# Nanobody mutations at an interface with a YbhB/YbcL family protein

The target is a YbhB/YbcL family Raf kinase inhibitor-like protein.

Target sequence: MLPFVLTSPDVHPGAPVPRAFVWNADGCEGANRAPRLTWRNAPRTTEHLRLTVIDRDVPKAGGWVHWNVTNIPRGARGIGPLLPRGAVAGMNDFGTAGWGGPCPPPGELHHYTFRVEALDAAGRTVGDASFVAVYRR

Starting nanobody, numbered sequentially rather than by an antibody scheme: QVQLQESGGGLVQAGGSLRLSCAASGYTFSILSMGWYRQAPGKEREFVAAIDWDGSTDYADSVKGRFTISRDNAKNTVYLQMNSLKPEDTAVYYCAALFIEDPFVHYWGQGTQVTVSS

The two are predicted to dock like this:
Amino acid sequence: MLPFVLTSPDVHPGAPVPRAFVWNADGCEGANRAPRLTWRNAPRTTEHLRLTVIDRDVPKAGGWVHWNVTNIPRGARGIGPLLPRGAVAGMNDFGTAGWGGPCPPPGELHHYTFRVEALDAAGRTVGDASFVAVYRR
Amino acid sequence: QVQLQESGGGLVQAGGSLRLSCAASGYTFSILSMGWYRQAPGKEREFVAAIDWDGSTDYADSVKGRFTISRDNAKNTVYLQMNSLKPEDTAVYYCAALFIEDPFVHYWGQGTQVTVSS
């Protein structure tokens, strides 16, 4: 059985989030582009997927939500600036729909967990995959 | 300007309990989300617990079931009740606060030492 794995050509585990994907206001000078993420080997019982990007270095219940995409169809192998048909871009904690890039306070190194969750027909998690990237401005 | 002051740290035997307090001043407490972080020697600071303005709470897996975060809006104070303490809970504990309307300014306390002896 091959492992469920999340990767990105844009954002690499343990590495800083590139400026292209960083928030584009509030003193942050990124381009706020949504990064491309890909996954492989979701469990066979997967009915849909959820993709989140969360910063737990913010003292907020559930962390600071940068991306929350739900209802990703089981056949999808990735996400990016364009969403798979049927997927729903939820609100991020900047108050916009879709991706909002990193913008931690100056001098603070924050950890951003990129996570894809596979859900069965009953809505139960049957697998997940994640990696952590960092950013300091 | 918001200021945060932790208290209640100290030395405790394994299995014991401590209650940390964090008093906030310079802003209305009912709007802030607040939380606790800890940093052990040689390690990165890690999330412990958070409580939002609406009372929603969240915990790191390593403390779930043992630690309880709560707030007293009349006193502008957040608490961390730490039960069943383990030597691995030894760290400096920091209170942190966030205004929902200004998420790009985070406030941190000075920290309070918690030491759990075996």
């Amino acid at each position: 059985m091959l492992p469920f794995v999340l990767t990105s050509p844009d954002v690499h585990p343990g590495a800083p989030v590139p400026r292209a994907f960083v928030w584009n206001a509030d003193g942050c000078e990124g381009a706020n582009r949504a990064p491309r993420l890909t996954w492989r080997n979701a469990p066979r019982t997967t009915e849909h997927l959820r993709l989140t990007v969360i910063d737990r270095d913010v003292p907020k219940a559930g962390g600071w939500v940068h991306w929350n995409v739900t209802n990703i169809p089981r056949g999808a192998r990735g996400i990016g600036p364009l969403l798979p048909r049927g997927a729903v871009a939820g609100m991020n904690d900047f108050g916009t729909a879709g991706w909002g890039g990193p913008c931690p306070p100056p001098g603070e190194l924050h950890h951003y967990t990129f996570r894809v969750e596979a859900l069965d027909a009953a809505g139960r998690t049957v697998g997940d995959a994640s990696f952590v990237a960092v950013y300091r401005r | 300007q918001v200021q945060l002051q932790e208290s209640g740290g100290g030395l405790v035997q394994a299995g014991g309990s401590l209650r940390l307090s964090c008093a906030a001043s310079g802003y209305t407490f009912s709007i802030l989300s607040m939380g606790w972080y800890r940093q052990a020697p040689g390690k990165e600071r890690e999330f412990v617990a958070a409580i939002d303005w609406d009372g929603s709470t969240d915990y790191a897996d390593s403390v779930k079931g043992r630690f309880t975060i709560s707030r007293d809006n009349a006193k502008n104070t957040v608490y961390l009740q730490m039960n069943s303490l383990k030597p691995e809970d030894t760290a400096v504990y920091y209170c942190a606060a966030l205004f929902i309307e200004d998420p790009f300014v985070h406030y941190w306390g000075q920290g309070t030492q918690v030491t759990v002896s075996s």

All structures and changes in binding are computed predictions, and none has been checked by measurement.

## CDR1 and the neighbouring loops

Versus the starting design, the first incumbent, the S33F/V105E variant is predicted to be a much weaker binder. Binder S33 in CDR1 only grazes target P59 and K60, while binder V105 in CDR3 makes no lasting contact. The variant adds an aromatic ring and a negative charge, but it has no reliable pose to show which is responsible.

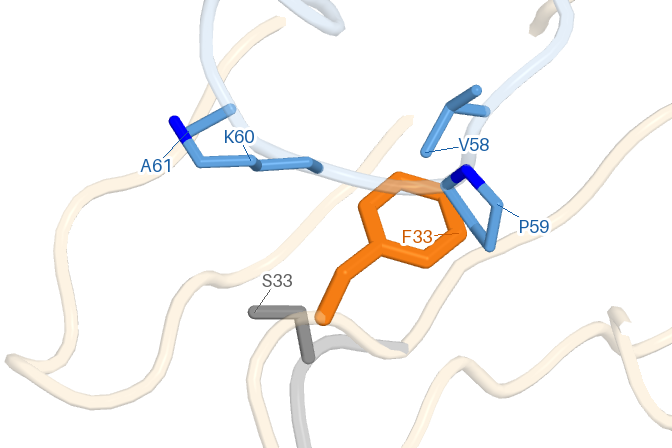
S33F overlaid on the earlier pose near target V58, P59, K60 and A61, with the old side chain gray, the new one orange and target residues blue. In every panel, a dashed line is a polar contact in that particular model; only those that persist from model to model count as bonds in the text.

The predicted effect of S33F/D102R is a large reduction in binding. The same ring now accompanies a charge reversal at CDR3 position 102, which has no stable contact in the incumbent. Again no dependable complex emerges. S33F is common to both designs, but neither tests it alone.

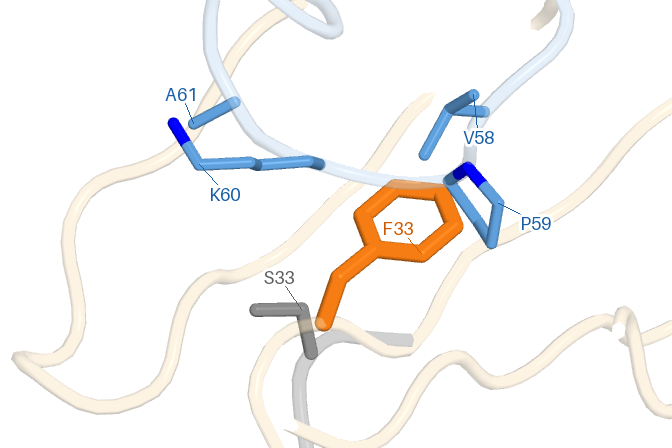
S33F overlaid on the earlier pose beside target V58, P59, K60 and A61.

Under W53R/I100A, the interface is expected to become stronger, and this design becomes the incumbent. Neither CDR2 position 53 nor CDR3 position 100 holds a steady contact before or after, so contacts do not explain the gain. Both mutations remove hydrophobic bulk, which might alter the conformations the loops prefer.

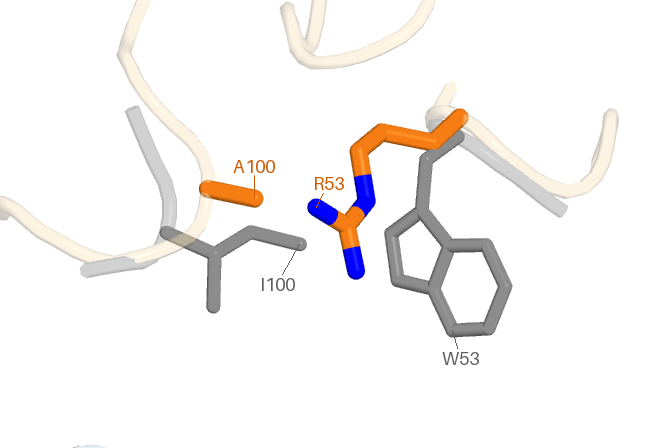
W53R and I100A, with no target residue near enough to be drawn.

## CDR2 and the target loop from R56 to G62

G35M/D52E weakens predicted binding. In the incumbent, CDR1 residue G35 lies at the edge of target P59, and CDR2 residue D52 rests against target A61 and hydrogen-bonds to its backbone. The variant docks differently, with binder M35 packing against target H12 and binder E52 hydrogen-bonding to it. The larger side chains may not fit the original site, and the mutations are dropped.

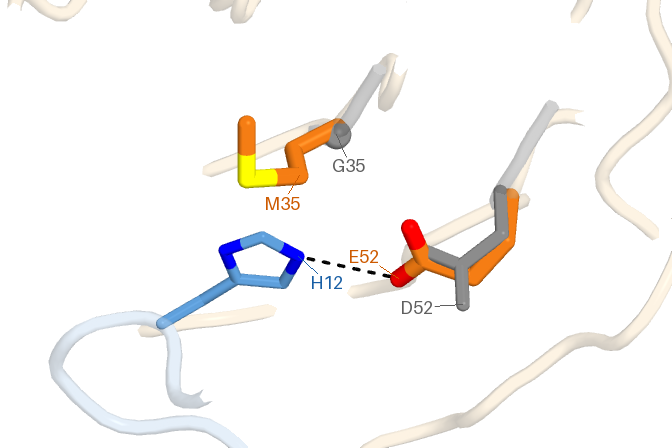
D52E and G35M near target H12, with the old binder overlaid on the new pose.

Versus the incumbent, D52N/P103V is predicted to be a far weaker binder, and its placement on the target is uncertain. Asparagine keeps the size of binder D52 but loses the charge that may strengthen its bond to the target A61 backbone. Valine replaces the rigid CDR3 proline that lies against target W64. Either change could account for the result.

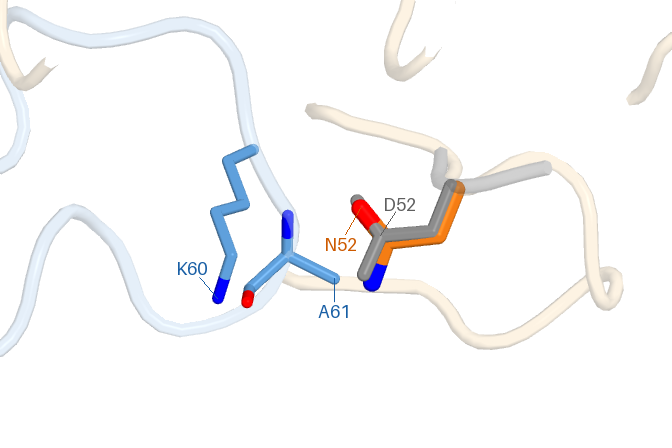
D52N overlaid on the earlier pose beside target K60 and A61.

What D52Q/D58N does to modelled binding is reduce it sharply, leaving no credible pose. Binder D58, also in CDR2, forms a salt bridge with target R56, packs against target A61 and hydrogen-bonds to the backbone of target G62. Neutralizing both aspartates rules out that salt bridge and plausibly loosens the hold on the loop's backbone.

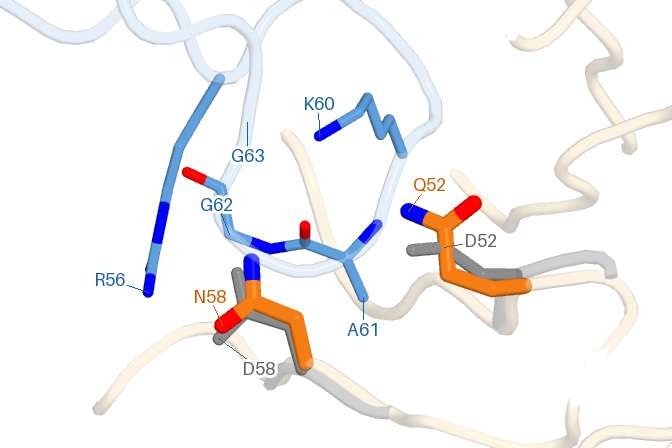
D58N and D52Q overlaid on the earlier pose near target R56, K60, A61 and G62.

Under S33P/A96S, the computed interface becomes much weaker, and no pose is well defined. Binder S33 borders target P59 and K60, and binder A96, at the base of CDR3, sits against target P59. Proline could distort the CDR1 backbone, while serine puts a hydroxyl beside a nonpolar ring, although the two effects cannot be separated.

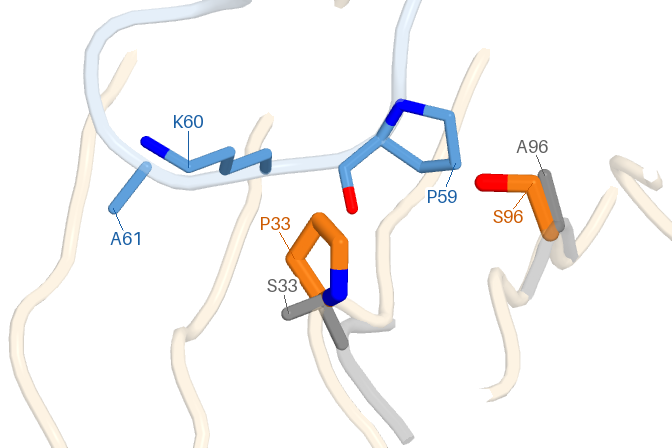
S33P and A96S overlaid on the earlier pose near target P59, K60 and A61.

A50Q/P103V greatly weakens predicted binding, with no trustworthy complex to inspect. Binder A50 in CDR2 lies against target K60, where a glutamine may be too long to fit. The contact between binder P103 and target W64 is also at stake. Both designs containing P103V fare badly, but each carries another interface mutation.

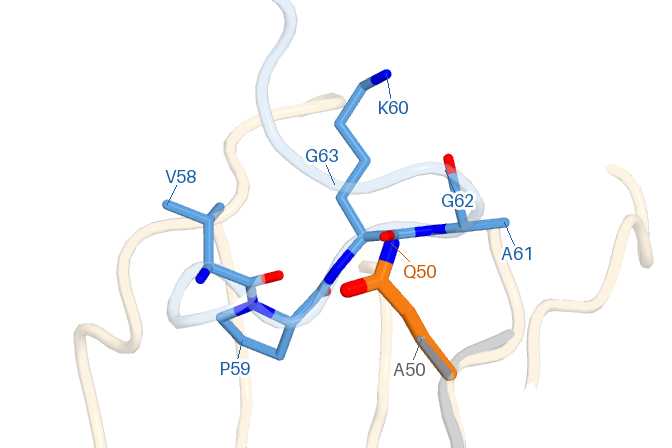
A50Q overlaid on the earlier pose beside the target loop from V58 to G63.

## CDR3 and the CDR2 aspartates

Versus the incumbent, M34I/H106F is probably the weaker binder. CDR1 position 34 only brushes target P59 with either side chain. In CDR3, binder H106 packs against target V58, P59 and P105, and phenylalanine keeps these contacts while also reaching target H110. The extra contact does not explain a predicted loss. A nonpolar ring may suit this spot near target E108 poorly, or the branched isoleucine may disturb the nanobody's core.

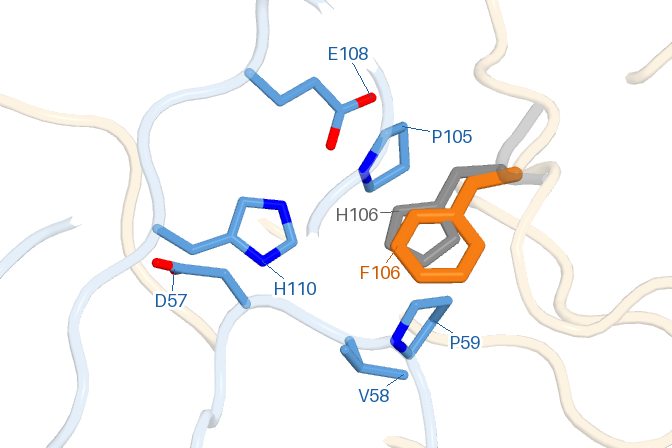
H106F among target V58, P59, P105, E108 and H110.

The predicted effect of D58I/A97Y is a steep fall in binding, without a reliable pose. Isoleucine can reproduce neither the salt bridge from binder D58 to target R56 nor its hydrogen bond to target G62. Binder A97 in CDR3 has only marginal contact with target P59, and a tyrosine there might crowd the loop.

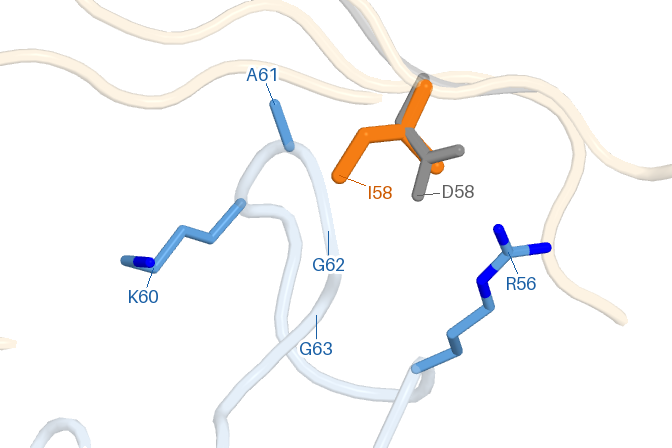
D58I overlaid on the earlier pose near target R56, K60, A61 and G62.

Under A50G/D58F, the interface is expected to become far weaker, and the docking is unresolved. Glycine removes the binder methyl group that meets target K60. Phenylalanine replaces a carboxylate with an uncharged ring beside target R56 and G62, so the design probably sacrifices both close packing and polar pairing.

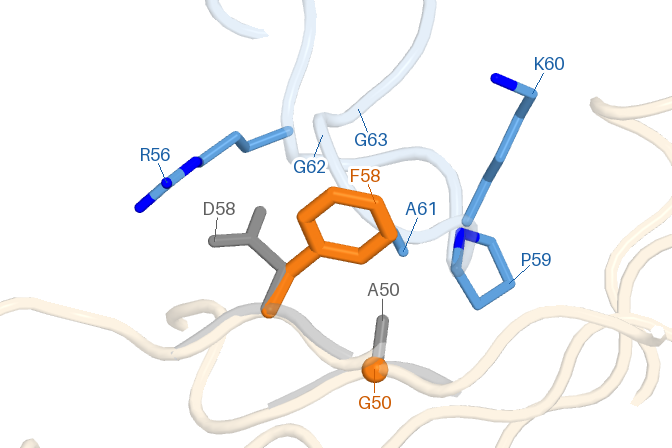
D58F and A50G overlaid on the earlier pose near target R56, P59, K60, A61 and G62.

D58L/F104W weakens computed binding severely and yields no dependable pose. Leucine is close to aspartate in size but offers target R56 no opposite charge. Binder F104 in CDR3 nestles against target D26, F94 and C103, where tryptophan might be too large. Since the other replacements of binder D58 accompany similar losses, this design says little about tryptophan itself.

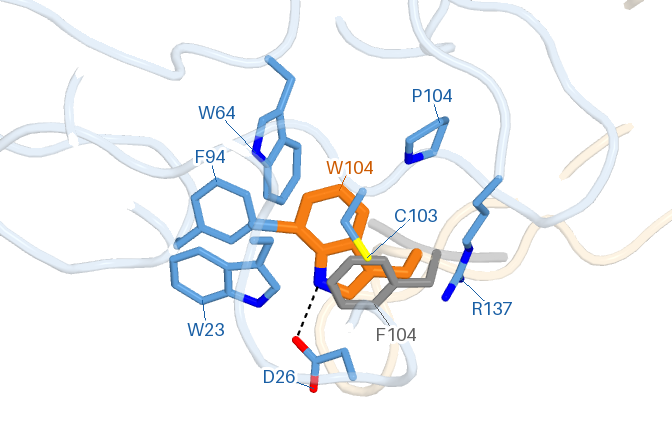
F104W near target W23, D26, W64, F94 and C103.

Versus the incumbent, D52W/D58T is predicted to bind much more weakly, again with uncertain placement. Tryptophan is bulky for the binder position against target A61. Threonine can hydrogen-bond, but it is short and cannot form a salt bridge with target R56. The incumbent, with W53R/I100A, therefore retains both aspartates.

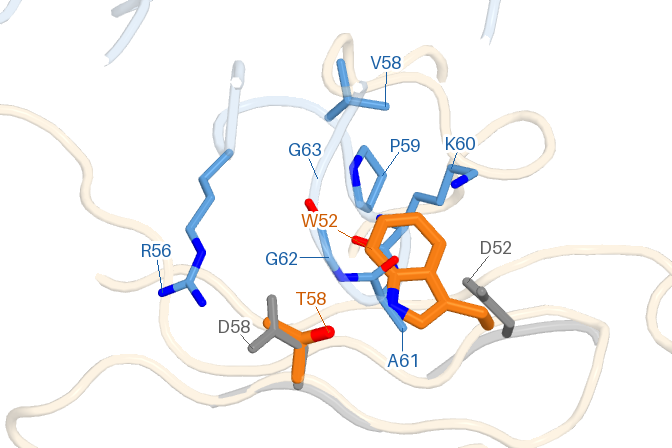
D58T and D52W overlaid on the earlier pose near target R56, K60, A61 and G62.

## CDR3 and CDR1 around target P59 and W64

What L98I/F104L does to predicted binding is essentially nothing, and it is not carried forward. In CDR3, binder L98 skims target V58, P59 and K60, whereas isoleucine settles against target P59. Leucine at binder position 104 keeps target D26 and F94 and trades target C103 for W64. Elsewhere, binder S33 gains packing with target K60, and binder H106 loses target P59. These exchanges appear to cancel, suggesting that position 104 need not be aromatic.

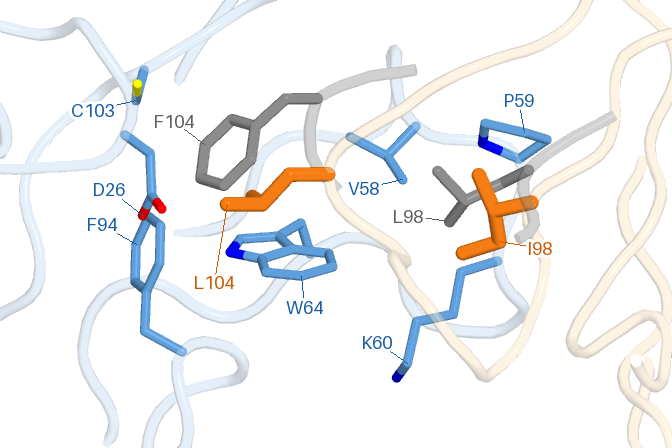
F104L and L98I near target D26, P59, W64, F94 and C103.

Under D102R/H106S, the modelled interface becomes stronger, and this design is the new incumbent. Binder position 102 still lacks a stable contact. Serine at binder position 106 gives up the histidine's packing with target V58 and P59, stays against target P105 and gains a hydrogen bond to target E108. Together with the phenylalanine result, this suggests that a small polar group suits the site, although D102R may also contribute.

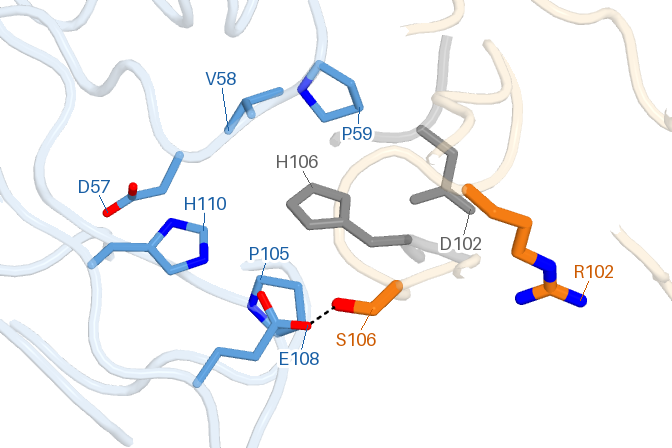
H106S and D102R, with target V58, P59, P105, E108 and H110 drawn.

S33F/F99G improves predicted binding and is carried forward. In the incumbent, binder S33 now hydrogen-bonds to the backbone of target P59. Phenylalanine instead packs against target P59 and K60, while binder M34 gains a backbone-to-backbone hydrogen bond with that proline. CDR3 position 99 has no steady contact either way, yet the loop's other contacts shift. Binder L98 moves from target K60 to W64, binder R102 reaches target D26, and binder A96 and P103 lose target P59 and W64, respectively.

The value of S33F thus seems to depend on context, since both earlier designs containing it fare poorly. Removing the ring at binder position 99 may make room for one at 33, but the mutations accepted in between could also matter.

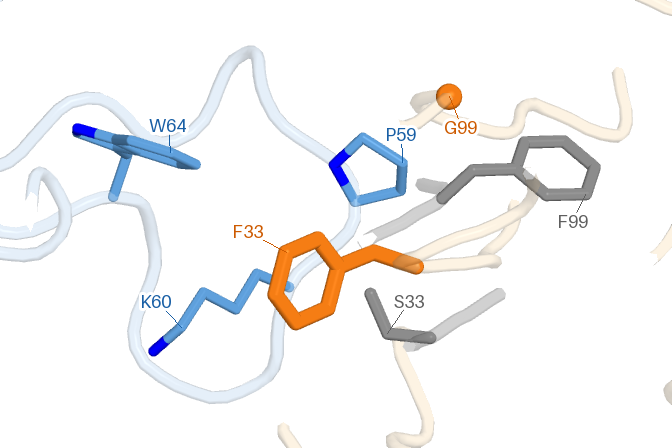
S33F and F99G near target P59, K60 and W64.

## The assembled interface

The best design carries S33F/W53R/F99G/I100A/D102R/H106S. It is predicted to bind far better than the starting nanobody, with a confidently modelled interface.

Final sequence: QVQLQESGGGLVQAGGSLRLSCAASGYTFSILFMGWYRQAPGKEREFVAAIDRDGSTDYADSVKGRFTISRDNAKNTVYLQMNSLKPEDTAVYYCAALGAERPFVSYWGQGTQVTVSS

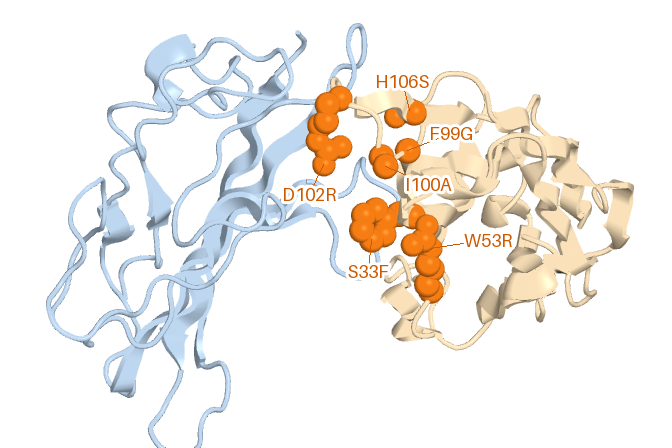
The final complex, with the target pale blue, the binder pale orange and side chains that differ from the start as orange spheres.

The predictions favor a binder that grips the target loop from R56 to G62. Binder Y37, a framework residue never mutated here, hydrogen-bonds to the backbone of target R56, D57 and V58. Binder A50 provides a small surface against target P59 and K60, where binder F33 also packs in the final context. Aspartate is favored at binder position 52 for the target A61 backbone, and at 58 for target R56 and G62. Every design replacing either aspartate is predicted to lose binding, though always alongside a second mutation.

In CDR3, the models favor hydrophobic side chains at binder positions 98 and 104 around target W64, with phenylalanine or leucine plausible at 104. Binder P103 rests against target P106, and binder R102 ultimately forms a salt bridge with target D26. A small hydrogen-bond donor at binder position 106 joins framework W108 in engaging target E108.

The predictions argue against neutralizing or enlarging the CDR2 aspartates and, more tentatively, against replacing binder A50 or P103 or adding bulk at binder positions 35, 97 and 106. They also caution against judging a mutation such as S33F apart from the loops around it.